# Changing an antibody against an acidic face of a HicB-like antitoxin

How does an antibody grip a surface where negative charges crowd around aromatic and aliphatic side chains? Salt bridges and hydrophobic packing are both available, but burying a charge costs it its water. This is the problem posed by a bacterial HicB-like antitoxin, at a site spanning strands, loops and a helical face.

Target: MKKLHFPIIVEIDEDGYYIVSCPVFSGCHSYGKTIEEALENIKEAIELCIEEEKTENVNKFVGFRELEIEVNA

Starting antibody Fv: VH: QVQLVQSGAEVQKPGASVKVSCKASGYTRTVHEINWVRQATGQGLEWMGWMYLSVNLKGYAQKFQGRVTLTRNTSISTAYMELTSLRSEDTAVYYCATINRELKPPEEALQYWGQGTLVTVSS VL: DIQLTQSPSSLSASVGDSVTITCRASQGIRKNLAWYQQRPGKVPEVLIYAASKLQSGVPSRFSGSGSGTDFTLTISSLQPEDVATYYCQKTLVSPYTFGQGTRLEIK

All structures and binding outcomes here come from computer prediction, not measurement. Numbering is sequential along each chain. Binder residues are marked heavy or light, and each trial modifies the template, the best design so far.

## Trial 1: heavy Arg101 to Tyr

In CDR-H3, heavy Arg101 forms salt bridges with target Asp13 and Asp15 and packs against Tyr17 and Tyr31. Does Tyr improve or worsen predicted binding?

Result: It worsens it greatly. No reliable pose emerges, so contacts cannot explain why, though a rigid ring may fit poorly here.

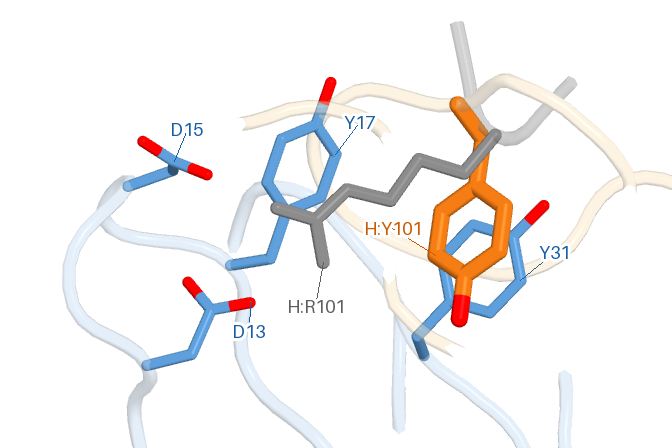
Heavy Arg101 to Tyr, overlaid on the earlier pose near target Asp13, Asp15, Tyr17 and Tyr31, with the old side chain gray, the new orange and target residues blue. In every panel, a dashed line is a polar contact in that particular model; the description keeps to bonds found in a majority of the models.

## Trial 2: heavy Arg101 to Met

Would replacing the same salt-bridging Arg with Met make binding weaker or stronger?

Result: Stronger, the model predicts, and this becomes the template. Met loses both salt bridges but still packs against both target tyrosines, while heavy Thr30 gains hydrogen bonds to target Asp15. Nonpolar packing may matter more here than charge.

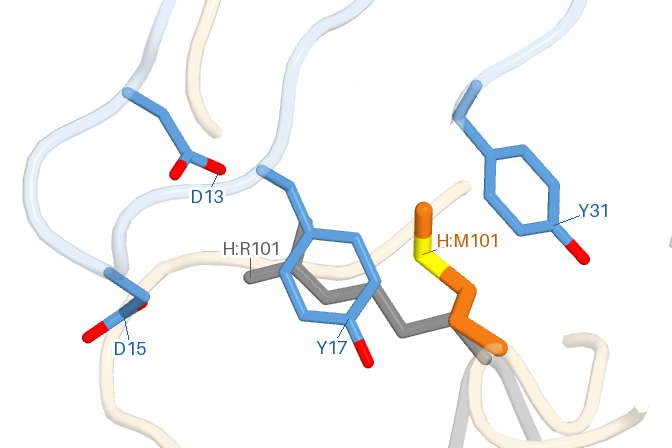
Heavy Arg101 to Met, with target Asp13, Asp15, Tyr17 and Tyr31.

## Trial 3: heavy Ser54 to Gln and Glu108 to Asp

Heavy Ser54 in CDR-H2 hydrogen-bonds to target Asp13; heavy Glu108 in CDR-H3 grazes target His29 and Tyr31. Would you keep this variant or drop it?

Result: Drop it; predicted binding suffers badly. Gln bonds to the target Glu14 backbone instead of Asp13, and Asp makes no steady contact. Losing the serine's bond may hurt, but the changes cannot be separated.

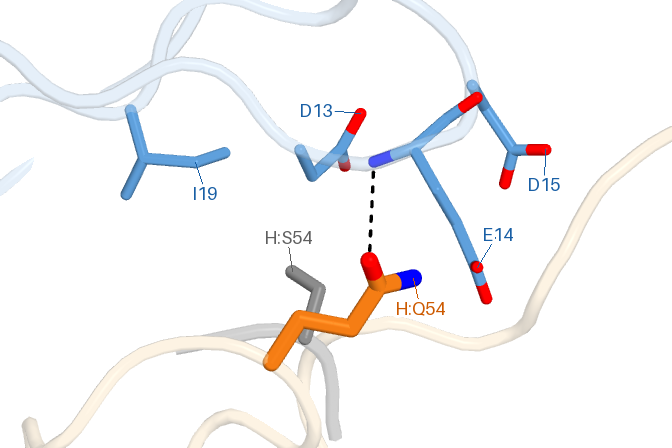
Heavy Ser54 to Gln, with target Asp13, Glu14, Asp15 and Ile19.

## Trial 4: heavy Thr28 to Lys and Pro106 to Phe

Heavy Thr28 in CDR-H1 touches target Asp15; heavy Pro106 in CDR-H3 lies against target Tyr31 and Asn41. Would you expect these changes to loosen the hold?

Result: No, the predicted hold is about unchanged, and the template stays. Lys adds contact with target Tyr17, while Phe only brushes Asn41 and Glu44. Gains and losses may cancel.

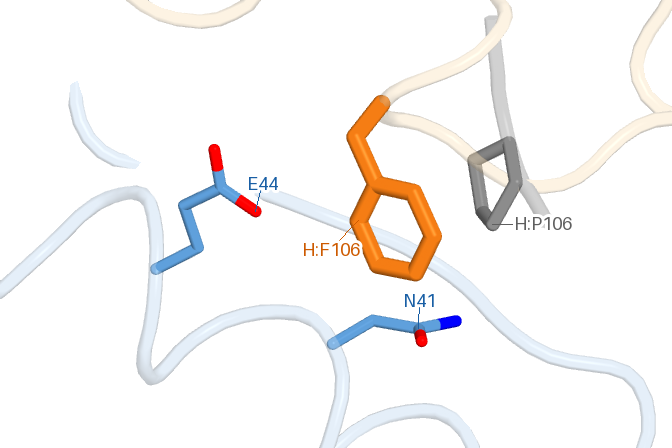
Heavy Pro106 to Phe near target Asn41 and Glu44, with the old binder overlaid on the new pose.

## Trial 5: heavy Thr28 to Tyr and Val31 to Arg

Both CDR-H1 residues touch target Asp15. Heavy Val31 also bonds to it through the backbone and packs against target Tyr17. Does this pair improve or worsen binding?

Result: Neither; the prediction looks neutral, so the template stays. Tyr keeps the Asp15 contact, and Arg touches Tyr17 without forming a salt bridge. Nearby acids evidently do not guarantee an arginine a partner.

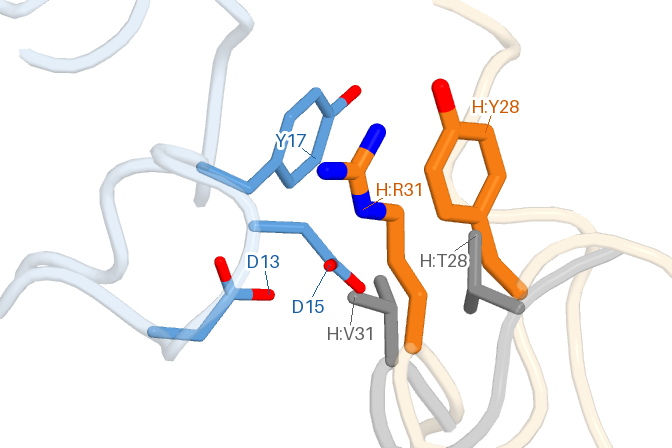
Heavy Val31 to Arg and Thr28 to Tyr, with target Asp13, Asp15 and Tyr17.

## Trial 6: heavy Glu102 to Tyr, Leu103 to Thr and Pro106 to Phe

In CDR-H3, heavy Glu102 bonds to target Tyr17 and pairs with Lys33. Heavy Leu103 grazes target Tyr31, and heavy Pro106 contacts target Tyr31 and Asn41. Would this variant bind weaker or stronger?

Result: Weaker, by prediction, so it is dropped. All three replacements make only glancing contact. Since trial 4 tolerates the Phe, the glutamate's lost bonds are a plausible cause.

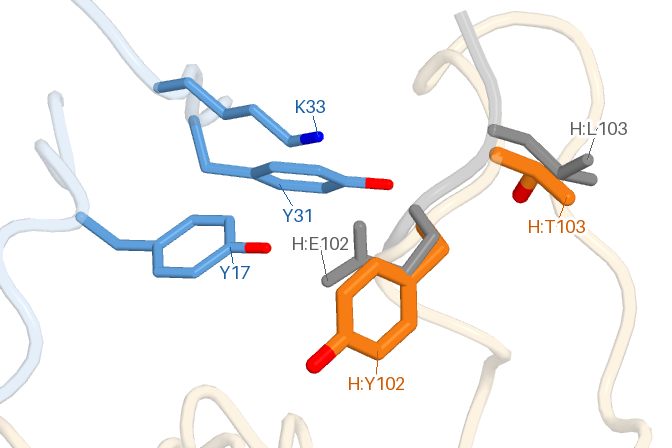
Heavy Glu102 to Tyr and Leu103 to Thr, with target Tyr17, Tyr31 and Lys33.

## Trial 7: heavy Thr30 to Ser, light Leu92 to Met and light Ser94 to Arg

Heavy Thr30 in CDR-H1 bonds to target Asp15. In CDR-L3, light Leu92 packs against target Glu44, Ala45 and Leu48, and light Ser94 skims target Ser26 and Gly27. Keep or drop?

Result: Drop it; computed binding falls sharply. The new Ser makes no steady contact, and Met loses Glu44. Arg bonds to target Gly27 and His29, but light Tyr96 loses its own His29 bond. The losses apparently outweigh the gains, with no single culprit isolated.

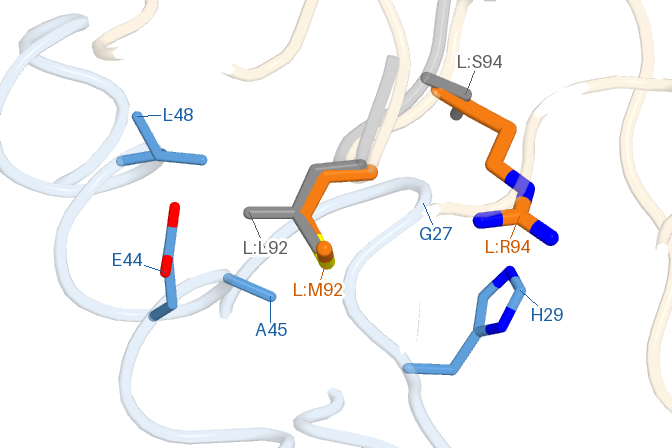
Light Leu92 to Met and Ser94 to Arg, with target Gly27, His29, Glu44, Ala45 and Leu48.

## Trial 8: light Asn32 to Arg and Tyr96 to Arg

Light Asn32 in CDR-L1 touches target Leu48; light Tyr96 in CDR-L3 hydrogen-bonds to target His29. Would two arginines loosen the hold?

Result: No, the modelled hold barely moves, and the template stays. Both contacts persist, and light Arg32 adds a salt bridge with target Glu44. The cost of shedding water may offset that gain.

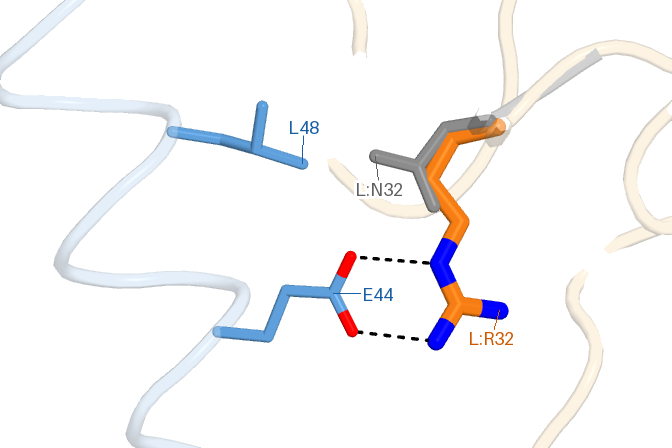
Light Asn32 to Arg, with target Glu44 and Leu48.

## Trial 9: heavy Val31 to Phe and Asn100 to Asp

Heavy Val31 contacts target Asp15 and Tyr17, while heavy Asn100 in CDR-H3 brushes target Tyr31. Do these changes improve or worsen binding?

Result: They improve predicted binding, and both enter the template. Phe keeps the backbone bond to Asp15 and spreads across target Tyr17, Ile19 and Tyr31; Asp remains peripheral. Covering this hydrophobic patch is the likelier explanation, although neither change is tested alone.

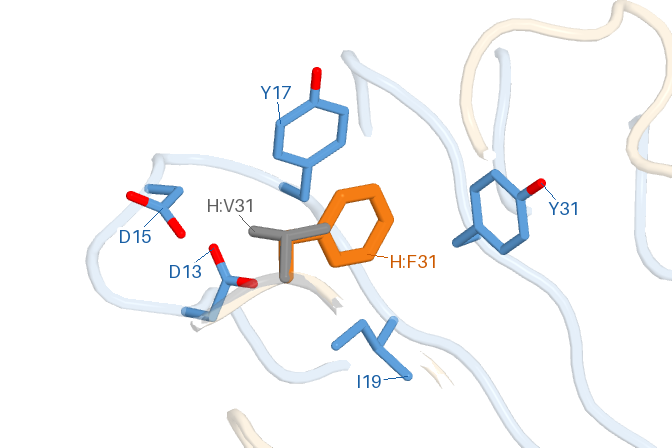
Heavy Val31 to Phe, with target Asp13, Asp15, Tyr17, Ile19 and Tyr31.

## Trial 10: light Asn32 to Tyr

In this template, light Asn32 hydrogen-bonds to target Glu44 on the helix. Would Tyr bind weaker or stronger?

Result: Probably neither; the predictions are roughly equal, and the template stays. Tyr keeps the bond and adds packing against Glu44, perhaps offset by contacts the heavy chain loses.

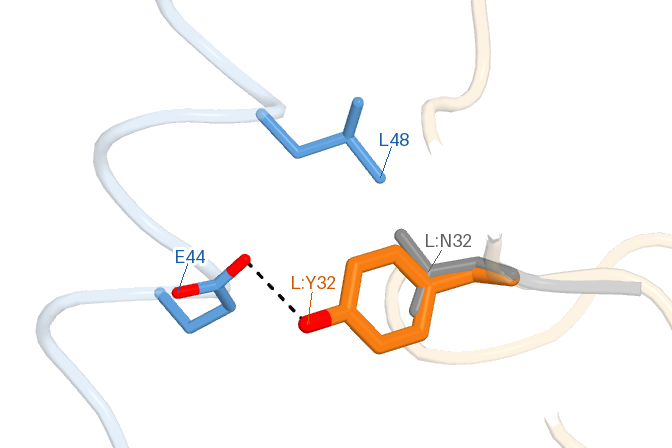
Light Asn32 to Tyr, with target Glu44 and Leu48.

## Trial 11: heavy Tyr52 to Leu

Heavy Tyr52 in CDR-H2 packs against target Ile19 and His29 and hydrogen-bonds to the histidine. Would you keep Leu here?

Result: Drop it; predicted binding suffers. Leu touches target Tyr31 instead. Heavy Glu33 picks up a His29 bond, but that seemingly cannot replace the ring's packing.

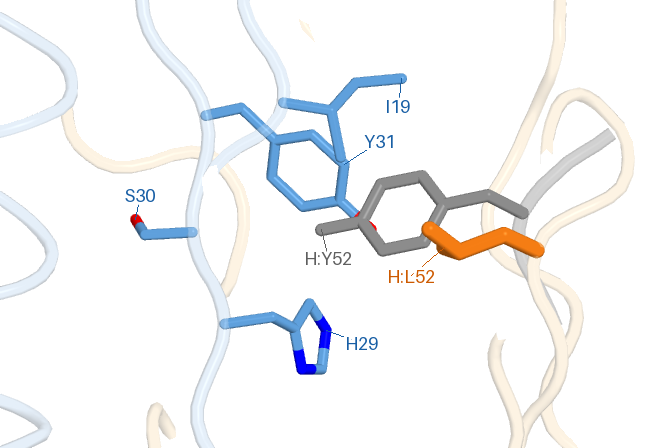
Heavy Tyr52 to Leu, with target Ile19, His29, Ser30 and Tyr31.

## Trial 12: heavy Phe31 to Tyr, Tyr52 to Arg and Leu57 to Lys

Heavy Phe31 covers target Tyr17, Ile19 and Tyr31. In CDR-H2, heavy Tyr52 holds target Ile19 and His29, and heavy Leu57 touches target Ser21. Would these changes loosen the hold?

Result: Yes, the predicted hold loosens greatly, and the variant is dropped. With no trustworthy pose, there are no contacts to interpret. Adding a hydroxyl and two charges may spoil largely nonpolar packing.

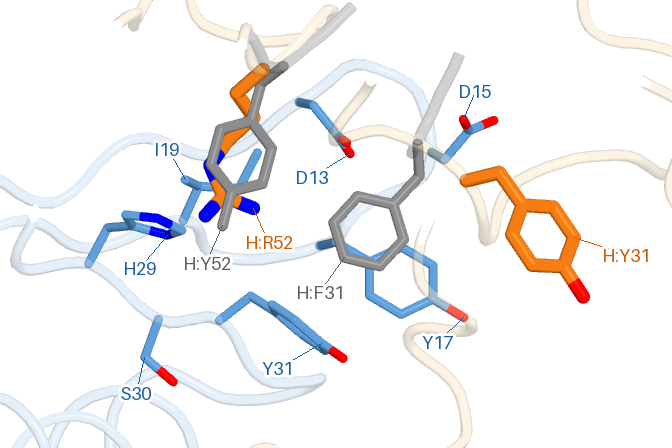
Heavy Phe31 to Tyr and Tyr52 to Arg, overlaid on the earlier pose near target Asp13, Asp15, Tyr17, Ile19, His29 and Tyr31.

## Trial 13: heavy Ser54 to Pro

Heavy Ser54 both touches and hydrogen-bonds to target Asp13. Does Pro improve or worsen binding?

Result: It worsens predicted binding severely and is dropped. Pro still touches Asp13 but cannot donate a hydrogen bond, and it may strain the loop. Gln loses the same bond in trial 3, suggesting that the small hydroxyl matters.

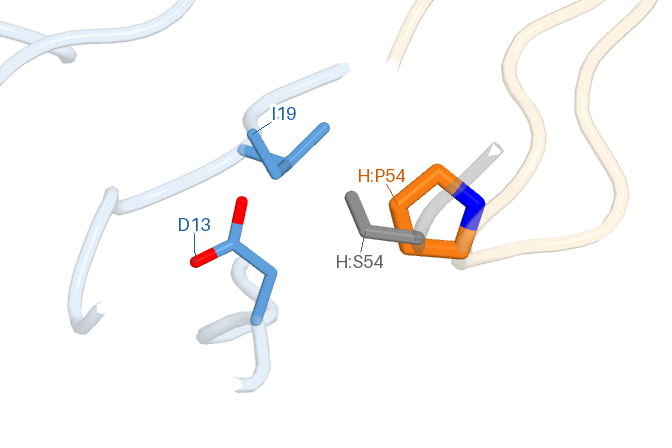
Heavy Ser54 to Pro, with target Asp13 and Ile19.

## Trial 14: heavy Trp50 to Thr and Leu103 to Glu

Heavy Trp50 in CDR-H2 rests against target His29; heavy Leu103 grazes target Tyr31. Would this variant bind weaker or stronger?

Result: Much weaker, by prediction, so it is dropped. Neither replacement makes steady contact. Removing the large ring probably leaves a gap, though a new acid near an acidic target could also hurt.

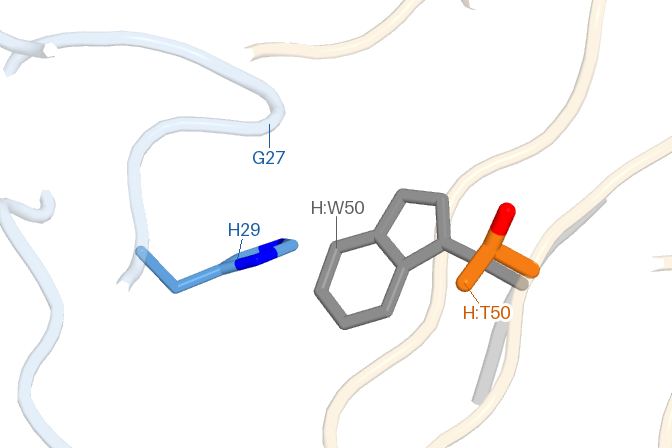
Heavy Trp50 to Thr, with target Gly27 and His29.

## Trial 15: light Gly28 to Ser

Light Gly28 in CDR-L1 only just reaches target Leu48. Would you keep Ser or drop it?

Result: Either way; predicted binding hardly shifts, and the template retains Gly. Ser is equally marginal, probably too far out to matter.

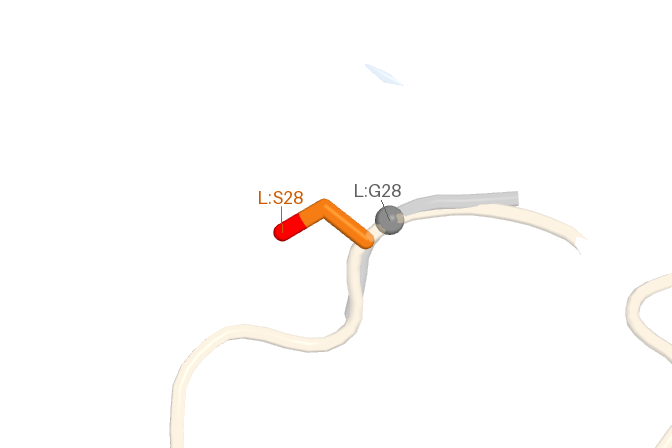
Light Gly28 to Ser, with no target residue near enough to draw.

## Trial 16: heavy Tyr52 to Val

Would Val loosen the hold, in place of the ring that contacts target Ile19 and His29?

Result: Yes, the modelled hold loosens, so Tyr stays. Like Leu, Val touches target Tyr31 and loses both original partners. Hydrophobicity alone seems insufficient.

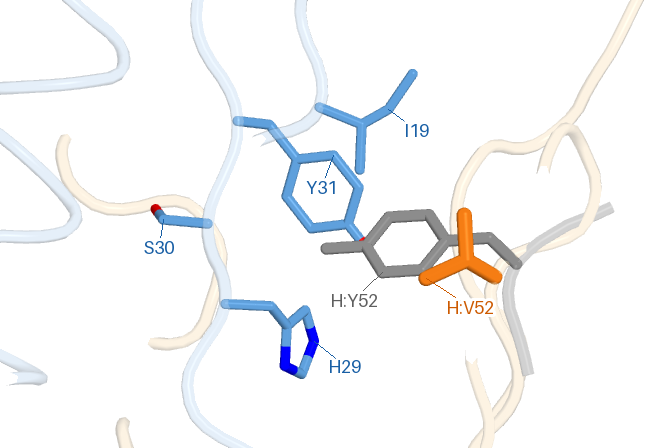
Heavy Tyr52 to Val, with target Ile19, His29, Ser30 and Tyr31.

## Trial 17: heavy Tyr52 to Asn

Heavy Tyr52 offers target His29 a hydrogen bond as well as packing. Does polar Asn improve or worsen binding?

Result: It worsens predicted binding, and Tyr stays. Asn bonds to target Tyr31 instead. All three smaller replacements lose Ile19 and His29, suggesting that this position needs tyrosine's reach and shape.

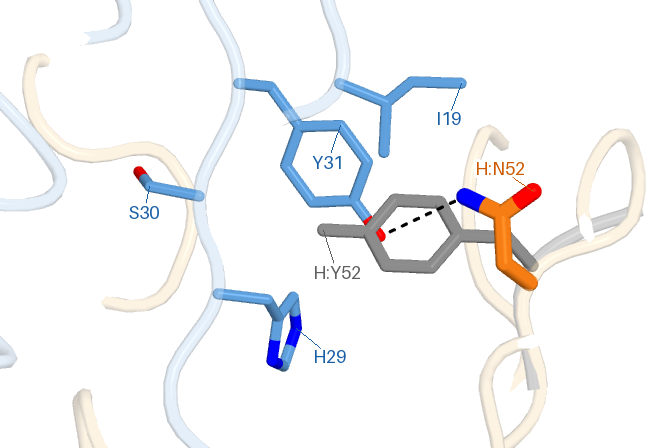
Heavy Tyr52 to Asn, with target Ile19, His29, Ser30 and Tyr31.

## Trial 18: heavy Met101 to Ile, light Asn32 to Tyr and light Gln55 to His

Heavy Met101 packs against target Tyr31, light Asn32 bonds to target Glu44, and light Gln55 in CDR-L2 has no steady contact. Would this variant bind weaker or stronger?

Result: Stronger, the model predicts, and all three changes are kept. Ile grazes target Tyr17 and Tyr31, Tyr bonds to and packs against Glu44, and His makes no lasting contact. CDR-H1 gains contacts with target Asp13, Glu14 and Asp15. Since the Tyr alone is neutral in trial 10, the gain probably involves the other changes, but their own contacts do not explain it.

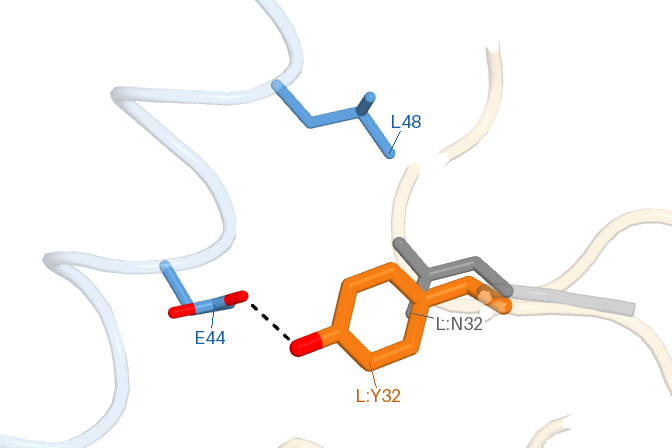
Light Asn32 to Tyr, with target Glu44 and Leu48.

## What this target wants

The best design, from trial 18, has a confidently modelled interface and is predicted to bind far better than the start. It carries heavy Phe31, Asp100 and Ile101, with light Tyr32 and His55.

Final design: VH: QVQLVQSGAEVQKPGASVKVSCKASGYTRTFHEINWVRQATGQGLEWMGWMYLSVNLKGYAQKFQGRVTLTRNTSISTAYMELTSLRSEDTAVYYCATIDIELKPPEEALQYWGQGTLVTVSS VL: DIQLTQSPSSLSASVGDSVTITCRASQGIRKYLAWYQQRPGKVPEVLIYAASKLHSGVPSRFSGSGSGTDFTLTISSLQPEDVATYYCQKTLVSPYTFGQGTRLEIK

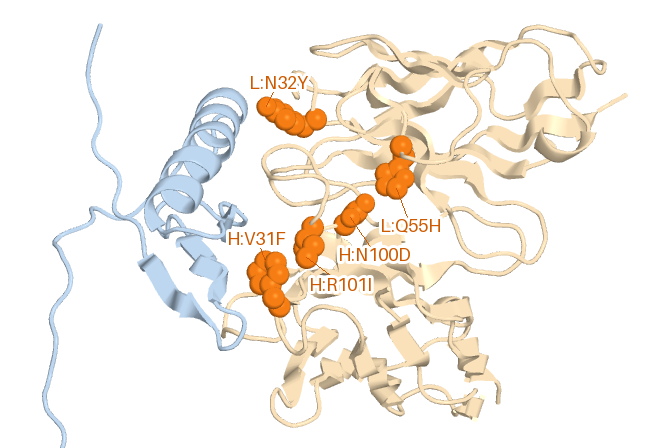
The final complex, with the target pale blue, the binder pale orange and side chains that differ from the start as orange spheres.

The predictions favor aromatic cover for the target's strands: heavy Phe31 over Tyr17, Ile19 and Tyr31, heavy Tyr52 against Ile19 and His29, and heavy Trp50 beside His29. At heavy 101, they favor a medium-sized nonpolar side chain. The acidic edge appears to suit small hydroxyls, with heavy Ser54 bonding to target Asp13 and heavy Thr30 to target Asp15.

Along the modelled helix, light Leu92 and Val93 supply aliphatic packing around target Ala45, Leu48 and Cys49. Light Arg30 pairs with target Glu44, Glu47 and Glu51, and light Lys90 with target Glu52, though neither of these two positions is varied.

The predictions argue against shrinking heavy Tyr52, losing the heavy Ser54 hydroxyl or putting Tyr at heavy 101. They also give no reason to add positive charge simply because the target is acidic: no variant that does so beats its template.